# A minibinder against a bacterial helix-turn-helix protein

The surface covered by this minibinder, on a bacterial helix-turn-helix protein, was made of helical segments and neighbouring loops. Lysines, arginines and a glutamate supplied charge, while tyrosine, leucine, proline, alanine and glycine offered less polar ground. The 65-residue binder met it with two helices.

Target sequence: MTTHAYSQLYLNKSSRAVGNMLHDAVLEFGMNGTDFLKRFIQSDVSVQIESGNPKYIAGKSGLELFLEVMEKTTGQIYTTDLIESYDRSDVYWVGWMLTHYQWYSGRTFKSILDTVPYDELIGLYGTLHEADIQKSYEVLDAHFSKSESKLKVARKHCGLTQEALANESGVSLNTIRAYERKSKDLNKAQFDIVMRLAKALKCDVSELL

Starting binder: SEAAEDLRVVQNLIIYIAAIQKRLARGVGGERETIDKEDLPAWQAALPLVIVMYLRHQAEEARNQ

Computed backbone of the complex, before any changes:
């Protein structure tokens, strides 16, 4: 079961706001996209969207988000007479798609951008902008599946939650979470722990290591 | 203050909702109408949530004065 930080009811509005924000930053105000997205993270406006704050996912326009990011990262109050064009630029698409994927995946904007930088995202526009959003999810998920722990991959294949795996294997939930976020190395675990996980997941030990 | 920011968002949401409803009543068509129909439920749902946030922050700030 996938839990989202906010209802899909808000997703189109949230994604358009971030798309407009990025468009304004790059194409109206002439900022470098990578540099602006660093400010988006530094300002914690990204965190407000990740957490589903109603003011941010639905209560602010893209221009308002842009101005807030700039105020919070420069200490200066920004004002403008800009009338947003709502142009569907490649930059707009990056912000829109990035927000869709963030909502879908539950990953932070920071972790997504650390894995797939702005310049790579903008390069995807030509192949993905007319495709169904599910294609974009698949492409971005592929970047993370190479870095995901083998334990997490195997658990998802069985359709088990972390809690269900803990119950089936007798390995504590905290220990399973530690292995999946890679804060503990499963290759250094006691053999009986690895065997219990493999048995619960109905796979070979080698598939977890 | 946080309450002042919340109130500004509430005021903006009211304006946005009214503008969307007016455009939909006129039947402007095109991509604008598609966007308006998708956004209206989200803005209508968000309004009471931000009002509650405003009232909480206002009460907290009053206690701290």
């Amino acid at each position: 079961m996938t839990t989202h930080a906010y209802s899909q009811l808000y997703l189109n509005k949230s994604s358009r706001a971030v798309g407009n924000m990025l468009h304004d930053a790059v194409l109206e105000f002439g900022m470098n996209g990578t540099d602006f997205l660093k400010r988006f993270i530094q300002s914690d406006v990204s965190v407000q969207i990740e957490s589903g704050n109603p003011k941010y996912i639905a209560g602010k326009s893209g221009l308002e988000l842009f101005l807030e990011v700039m105020e919070k990262t420069t200490g200066q109050i920004y004002t403008t007479d800009l009338i947003e064009s709502y142009d569907r630029s490649d930059v707009y698409w990056v912000g829109w798609m990035l927000t869709h994927y963030q909502w879908y995946s539950g990953r932070t904007f920071k972790s997504i951008l650390d894995t797939v930088p702005y310049d790579e995202l903008i390069g995807l526009y030509g192949t993905l902008h007319e495709a169904d959003i599910q294609k974009s999810y698949e492409v971005l998920d592929a970047h993370f599946s190479k870095s995901e722990s083998k334990l997490k991959v195997a658990r998802k294949h069985c359709g088990l939650t972390q809690e269900a795996l803990a119950n089936e294997s007798g390995v504590s939930l905290n220990t399973i979470r530690a292995y999946e976020r890679k804060s503990k190395d499963l290759n250094k675990a006691q053999f009986d722990i690895v065997m219990r996980l493999a048995k619960a997941l109905k796979c070979d030990v080698s598939e977890l290591l | 203050s946080e309450a002042a920011e919340d109130l500004r968002v509430v005021q903006n949401l009211i304006i946005y909702i009214a503008a969307i409803q007016k455009r939909l009543a006129r039947g402007v068509g095109g991509e604008r109408e598609t966007i308006d129909k998708e956004d209206l439920p989200a803005w209508q749902a968000a309004l009471p949530l931000v009002i509650v946030m405003y009232l909480r922050h206002q009460a907290e700030e009053a206690r701290n004065q």

All structures and outcomes described here were predicted computationally, and none was tested by experiment. Each variant was compared with the parent sequence, meaning the best design up to that point.

## Ala42→Ile

The Ala42→Ile variant was predicted to bind more weakly and was set aside. In binder helix 2, alanine had rested against target Tyr10, whereas isoleucine met target Lys13. Binder Trp43 and Ala46 gained contacts, but Asp39 lost target Lys13, and Val50 lost target Pro54 and Lys55. The larger, branched side chain may have shifted the seating of the helix.

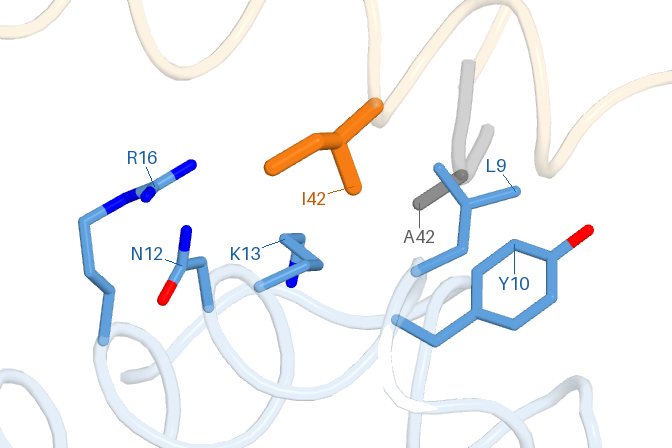
Ala42→Ile, with the old side chain in gray, the new one in orange, and target Leu9, Tyr10, Asn12, Lys13 and Arg16 in blue. Here and below, any dashes link polar atoms that lie close in one sampled model; the discussion ignores those that don't recur across predictions.

## Met53→Ser

Met53→Ser underperformed severely in silico and was dropped. This helix 2 methionine had lain across target Pro54 and Lys55, and with serine the binder could not be placed reliably. Serine was probably too short and polar to cover the proline ring and the lysine's hydrocarbon stem.

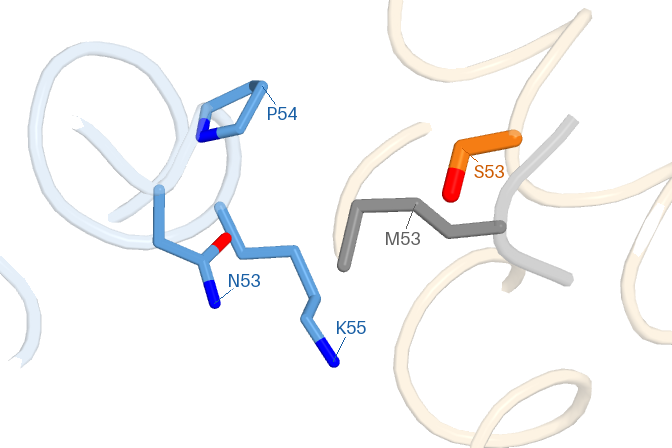
Met53→Ser beside target Asn53, Pro54 and Lys55.

## Ala45→Val

With Ala45→Val, predicted binding weakened, so alanine stayed. Valine preserved this helix 2 position's contact with target Tyr10 and also reached target Leu9, while binder Asp39 parted from target Lys13. The added nonpolar contact brought no net benefit, perhaps because the bulk disturbed the neighbouring fit.

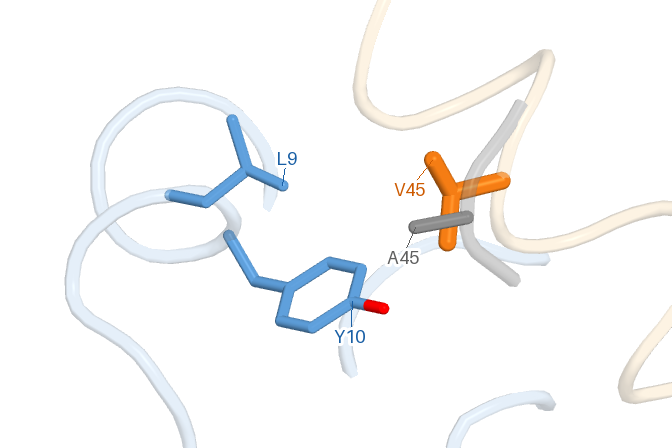
Ala45→Val with target Leu9 and Tyr10.

## Ala46→Ile

The Ala46→Ile variant was predicted to bind far more weakly and was discarded. Alanine, in helix 2, had only grazed target Tyr10, Pro54 and Ala58, yet isoleucine left no dependable model of the complex. The space between these residues was probably too shallow for a large side chain.

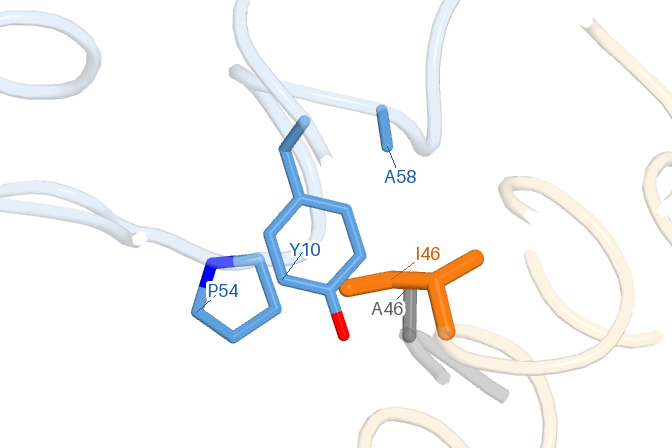
Ala46→Ile among target Tyr10, Pro54 and Ala58.

## Tyr16→Arg

Tyr16→Arg outperformed the parent sequence in silico and was carried forward. In binder helix 1, tyrosine's hydrogen bond to target Glu64 gave way to a salt bridge, and this pairing of opposite charges plausibly explained the gain.

Helix 2 also adjusted. Binder Trp43 gained contact with target Gly59 and Lys60, and binder Ala42 moved from target Tyr10 to Lys13. Binder Ile35 and Asp39 lost their packing against target Arg16 and Lys13, respectively.

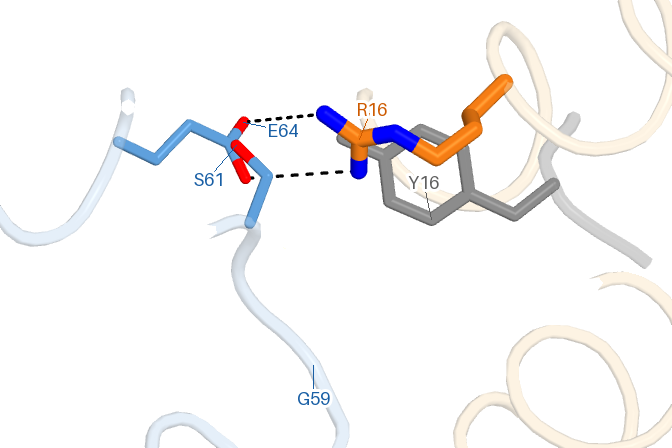
Tyr16→Arg near target Gly59, Ser61 and Glu64.

## Leu49→Met

Leu49→Met left predicted binding essentially unchanged, and leucine was retained. Both side chains reached from helix 2 to target Tyr10 and Pro54, suggesting that nonpolar residues of similar size could cover this patch about equally well.

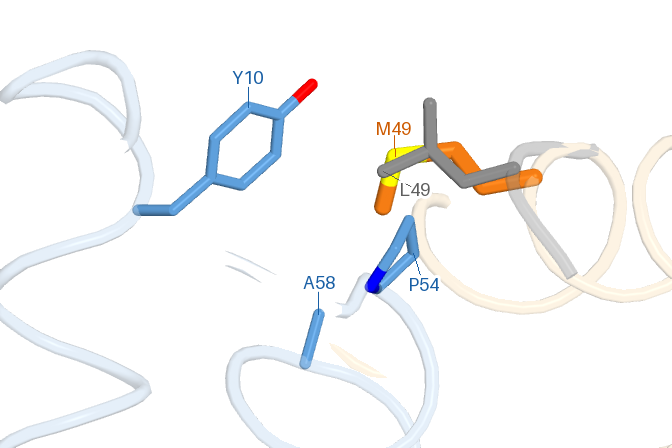
Leu49→Met with target Tyr10, Pro54 and Ala58.

## Leu13→Lys

Much weaker binding was predicted for Leu13→Lys, which was not kept. The helix 1 leucine had sat against target Gly59, and the variant had no trustworthy bound arrangement. Because glycine lacks a side chain, a partner can closely approach its backbone. Lysine may have brought a charge into this tight space without a compensating partner.

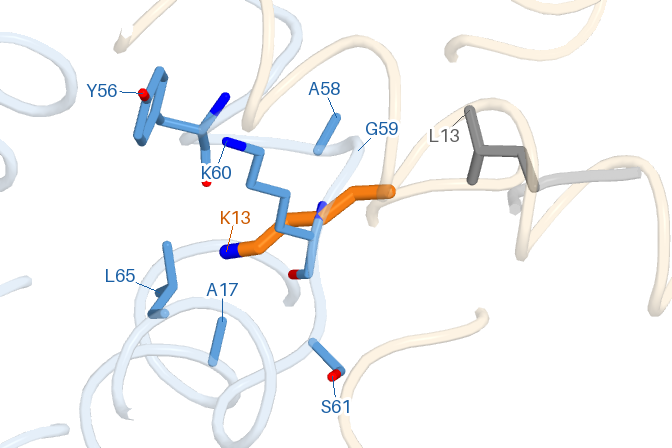
Leu13→Lys overlaid on the parent sequence's pose, with target residues including Ala58, Gly59, Lys60 and Leu65.

## Glu5→Asp

The Glu5→Asp variant was predicted to bind more tightly and became the parent sequence. Glutamate in helix 1 had formed a salt bridge with target Lys60. Aspartate kept it and also engaged target Lys55, although the like charge of target Glu68 remained close. Shortening the side chain by a methylene group apparently placed the carboxylate better between the lysines.

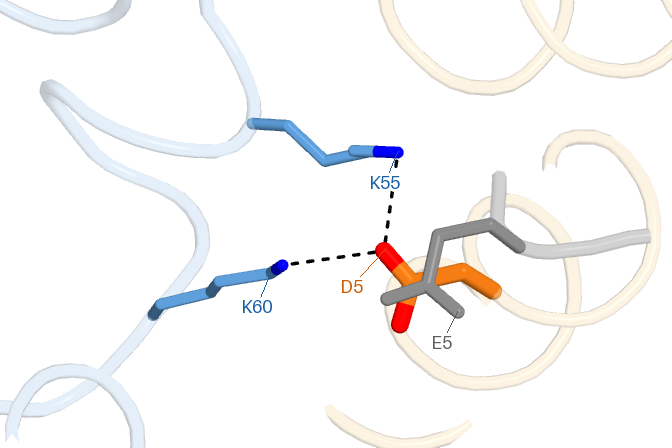
Glu5→Asp with target Lys55 and Lys60.

## Val50→Tyr

Val50→Tyr underperformed by a wide margin in silico, so valine remained. From helix 2, valine had nestled against target Pro54 and Lys55. No reliable placement emerged with tyrosine, whose long aromatic side chain probably could not fit the same space.

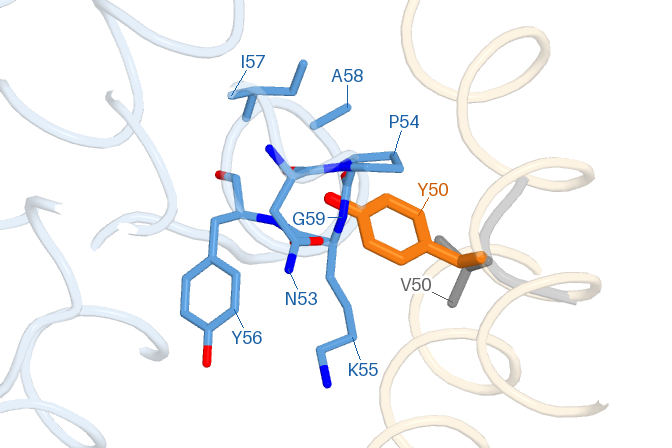
Val50→Tyr overlaid on the parent sequence's pose, with target residues Asn53 through Gly59.

## Met53→Glu

For Met53→Glu the prediction was weaker binding, and methionine was kept. Glutamate still touched target Pro54 but lost methionine's contact with target Lys55, which gained a salt bridge to binder Glu2. Together with the serine variant, this suggested that position 53 needed a long nonpolar side chain, for which glutamate's methylene groups were only a partial substitute.

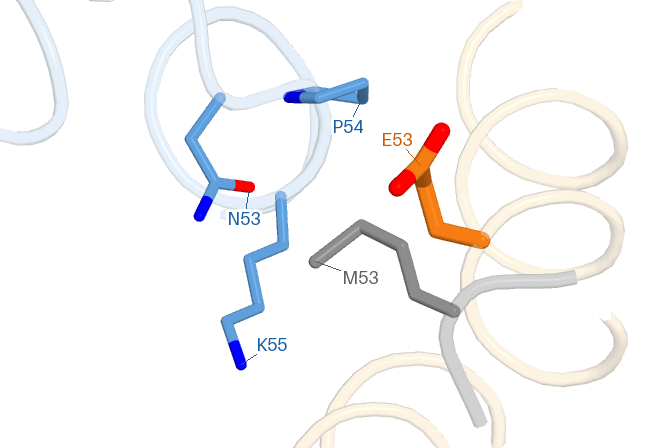
Met53→Glu beside target Asn53, Pro54 and Lys55.

## Asp6→Trp

Asp6→Trp sharply weakened predicted binding and was rejected. Tryptophan lay against target Pro54 and Lys55, giving up the helix 1 aspartate's salt bridge to that lysine. Binder Asp5 also lost its bridges to target Lys55 and Lys60, and binder Met53 lost target Lys55. New contacts from binder Glu2 to target Lys55, and from binder Ile35 and Glu38 to target Arg88, did not compensate. Disrupted charge pairing around the lysines was a likely cause.

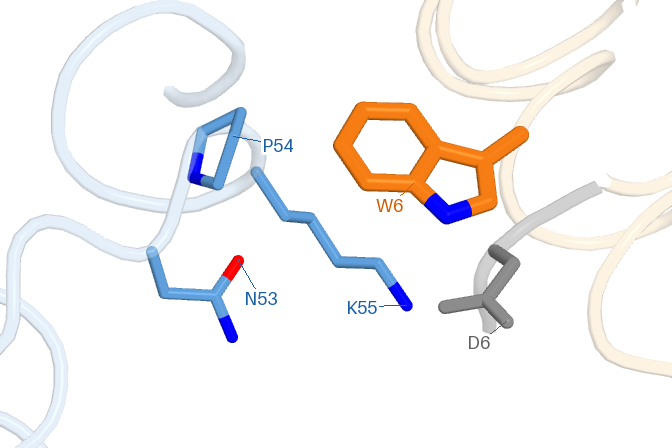
Asp6→Trp with target Asn53, Pro54 and Lys55.

## Val9→Asp

In silico, Val9→Asp greatly underperformed the parent sequence and went no further. The helix 1 valine had covered target Lys55, Gly59 and Lys60. Aspartate formed salt bridges with both lysines but stayed packed only against Lys55. Binder Asp5 lost its own bridges to them, and binder Asn12 lost its hydrogen bond to target Glu64, although binder Arg16 gained links to target Ser61 and Glu84. The new acid seemed to compete with Asp5 for the same partners while sacrificing nonpolar cover.

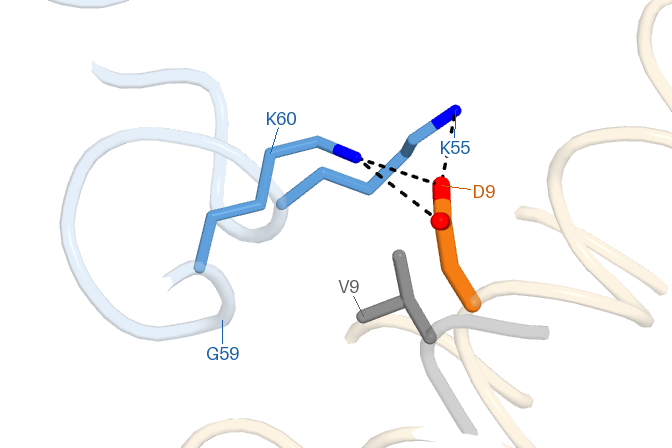
Val9→Asp beside target Lys55, Gly59 and Lys60.

## Trp43→Phe

The Trp43→Phe variant was predicted to bind far more tightly, and the edit joined the parent sequence. Both rings, projecting from helix 2, lay against target Lys13 and Ala58, but phenylalanine could not make tryptophan's hydrogen bond to the Ala58 backbone. The contacts alone therefore did not explain the gain. The smaller ring may simply have fitted with less strain.

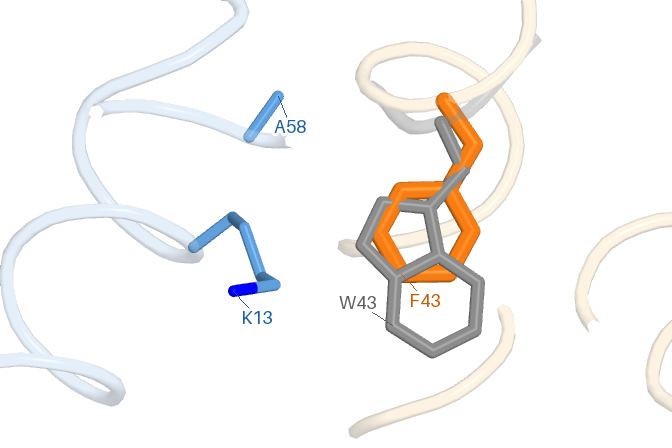
Trp43→Phe with target Lys13 and Ala58.

## Arg16→Pro

Predicted binding fell steeply with the binder edit Arg16→Pro, and arginine was retained. It had paired with target Glu64 and hydrogen-bonded to the backbone of target Gly59, whereas the proline variant could not be positioned with any certainty. Proline offers neither interaction and, lacking a backbone amide hydrogen, may also have distorted helix 1.

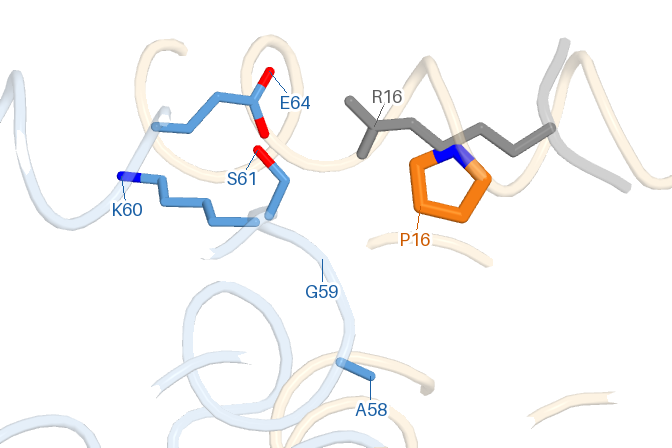
Arg16→Pro overlaid on the parent sequence's pose, with target Ala58, Gly59, Lys60, Ser61 and Glu64.

## Asp39→His

Asp39→His performed about level with the parent sequence in silico and was not adopted. In helix 2, aspartate's salt bridge to target Arg16 became a hydrogen bond, and histidine also leaned on target Lys13. Binder Ile35 lost contact with target Tyr86. The gains and losses appeared roughly to cancel.

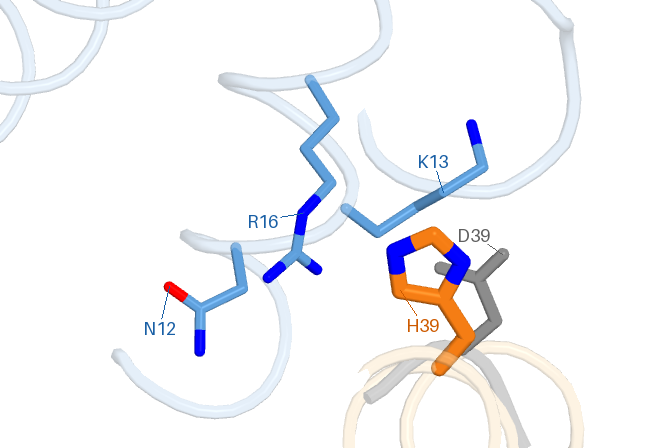
Asp39→His near target Asn12, Lys13 and Arg16.

## The final design: Glu5→Asp/Tyr16→Arg/Trp43→Phe

The best design carried Glu5→Asp/Tyr16→Arg/Trp43→Phe. It far outperformed the starting binder in silico, and its interface was modelled with confidence.

Final binder: SEAADDLRVVQNLIIRIAAIQKRLARGVGGERETIDKEDLPAFQAALPLVIVMYLRHQAEEARNQ

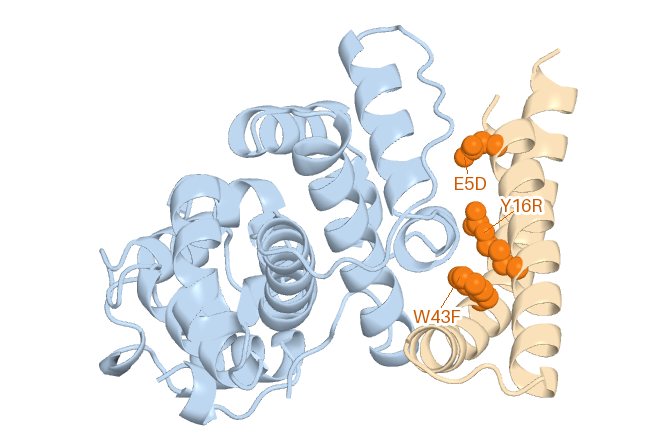
The whole final complex, with the target in pale blue, the binder in pale orange and the side chains that differ from the start as orange spheres.

## What the predictions favored

On binder helix 1, the predictions favored aspartates at positions 5 and 6, facing target Lys55 and, for position 5, Lys60. Arginine was preferred at position 16, facing target Glu64. Between these charges, nonpolar Val9 and Leu13 covered the region around target Gly59.

On helix 2, they favored phenylalanine over tryptophan at position 43, against target Lys13 and Ala58, with small alanines at 42, 45 and 46. Around target Pro54, they favored leucine or methionine at 49, compact valine at 50 and long, nonpolar methionine at 53. Binder Glu31, Glu38 and Asp39 paired with target arginines, but the glutamates were never varied and histidine served about as well at 39.

The edits to avoid, by these predictions, were added bulk at 42, 45, 46 or 50, charge at 9 or 13, polar side chains at 53, tryptophan at 6 and proline at 16. Most positions were probed with a single substitute, so these limits remained provisional.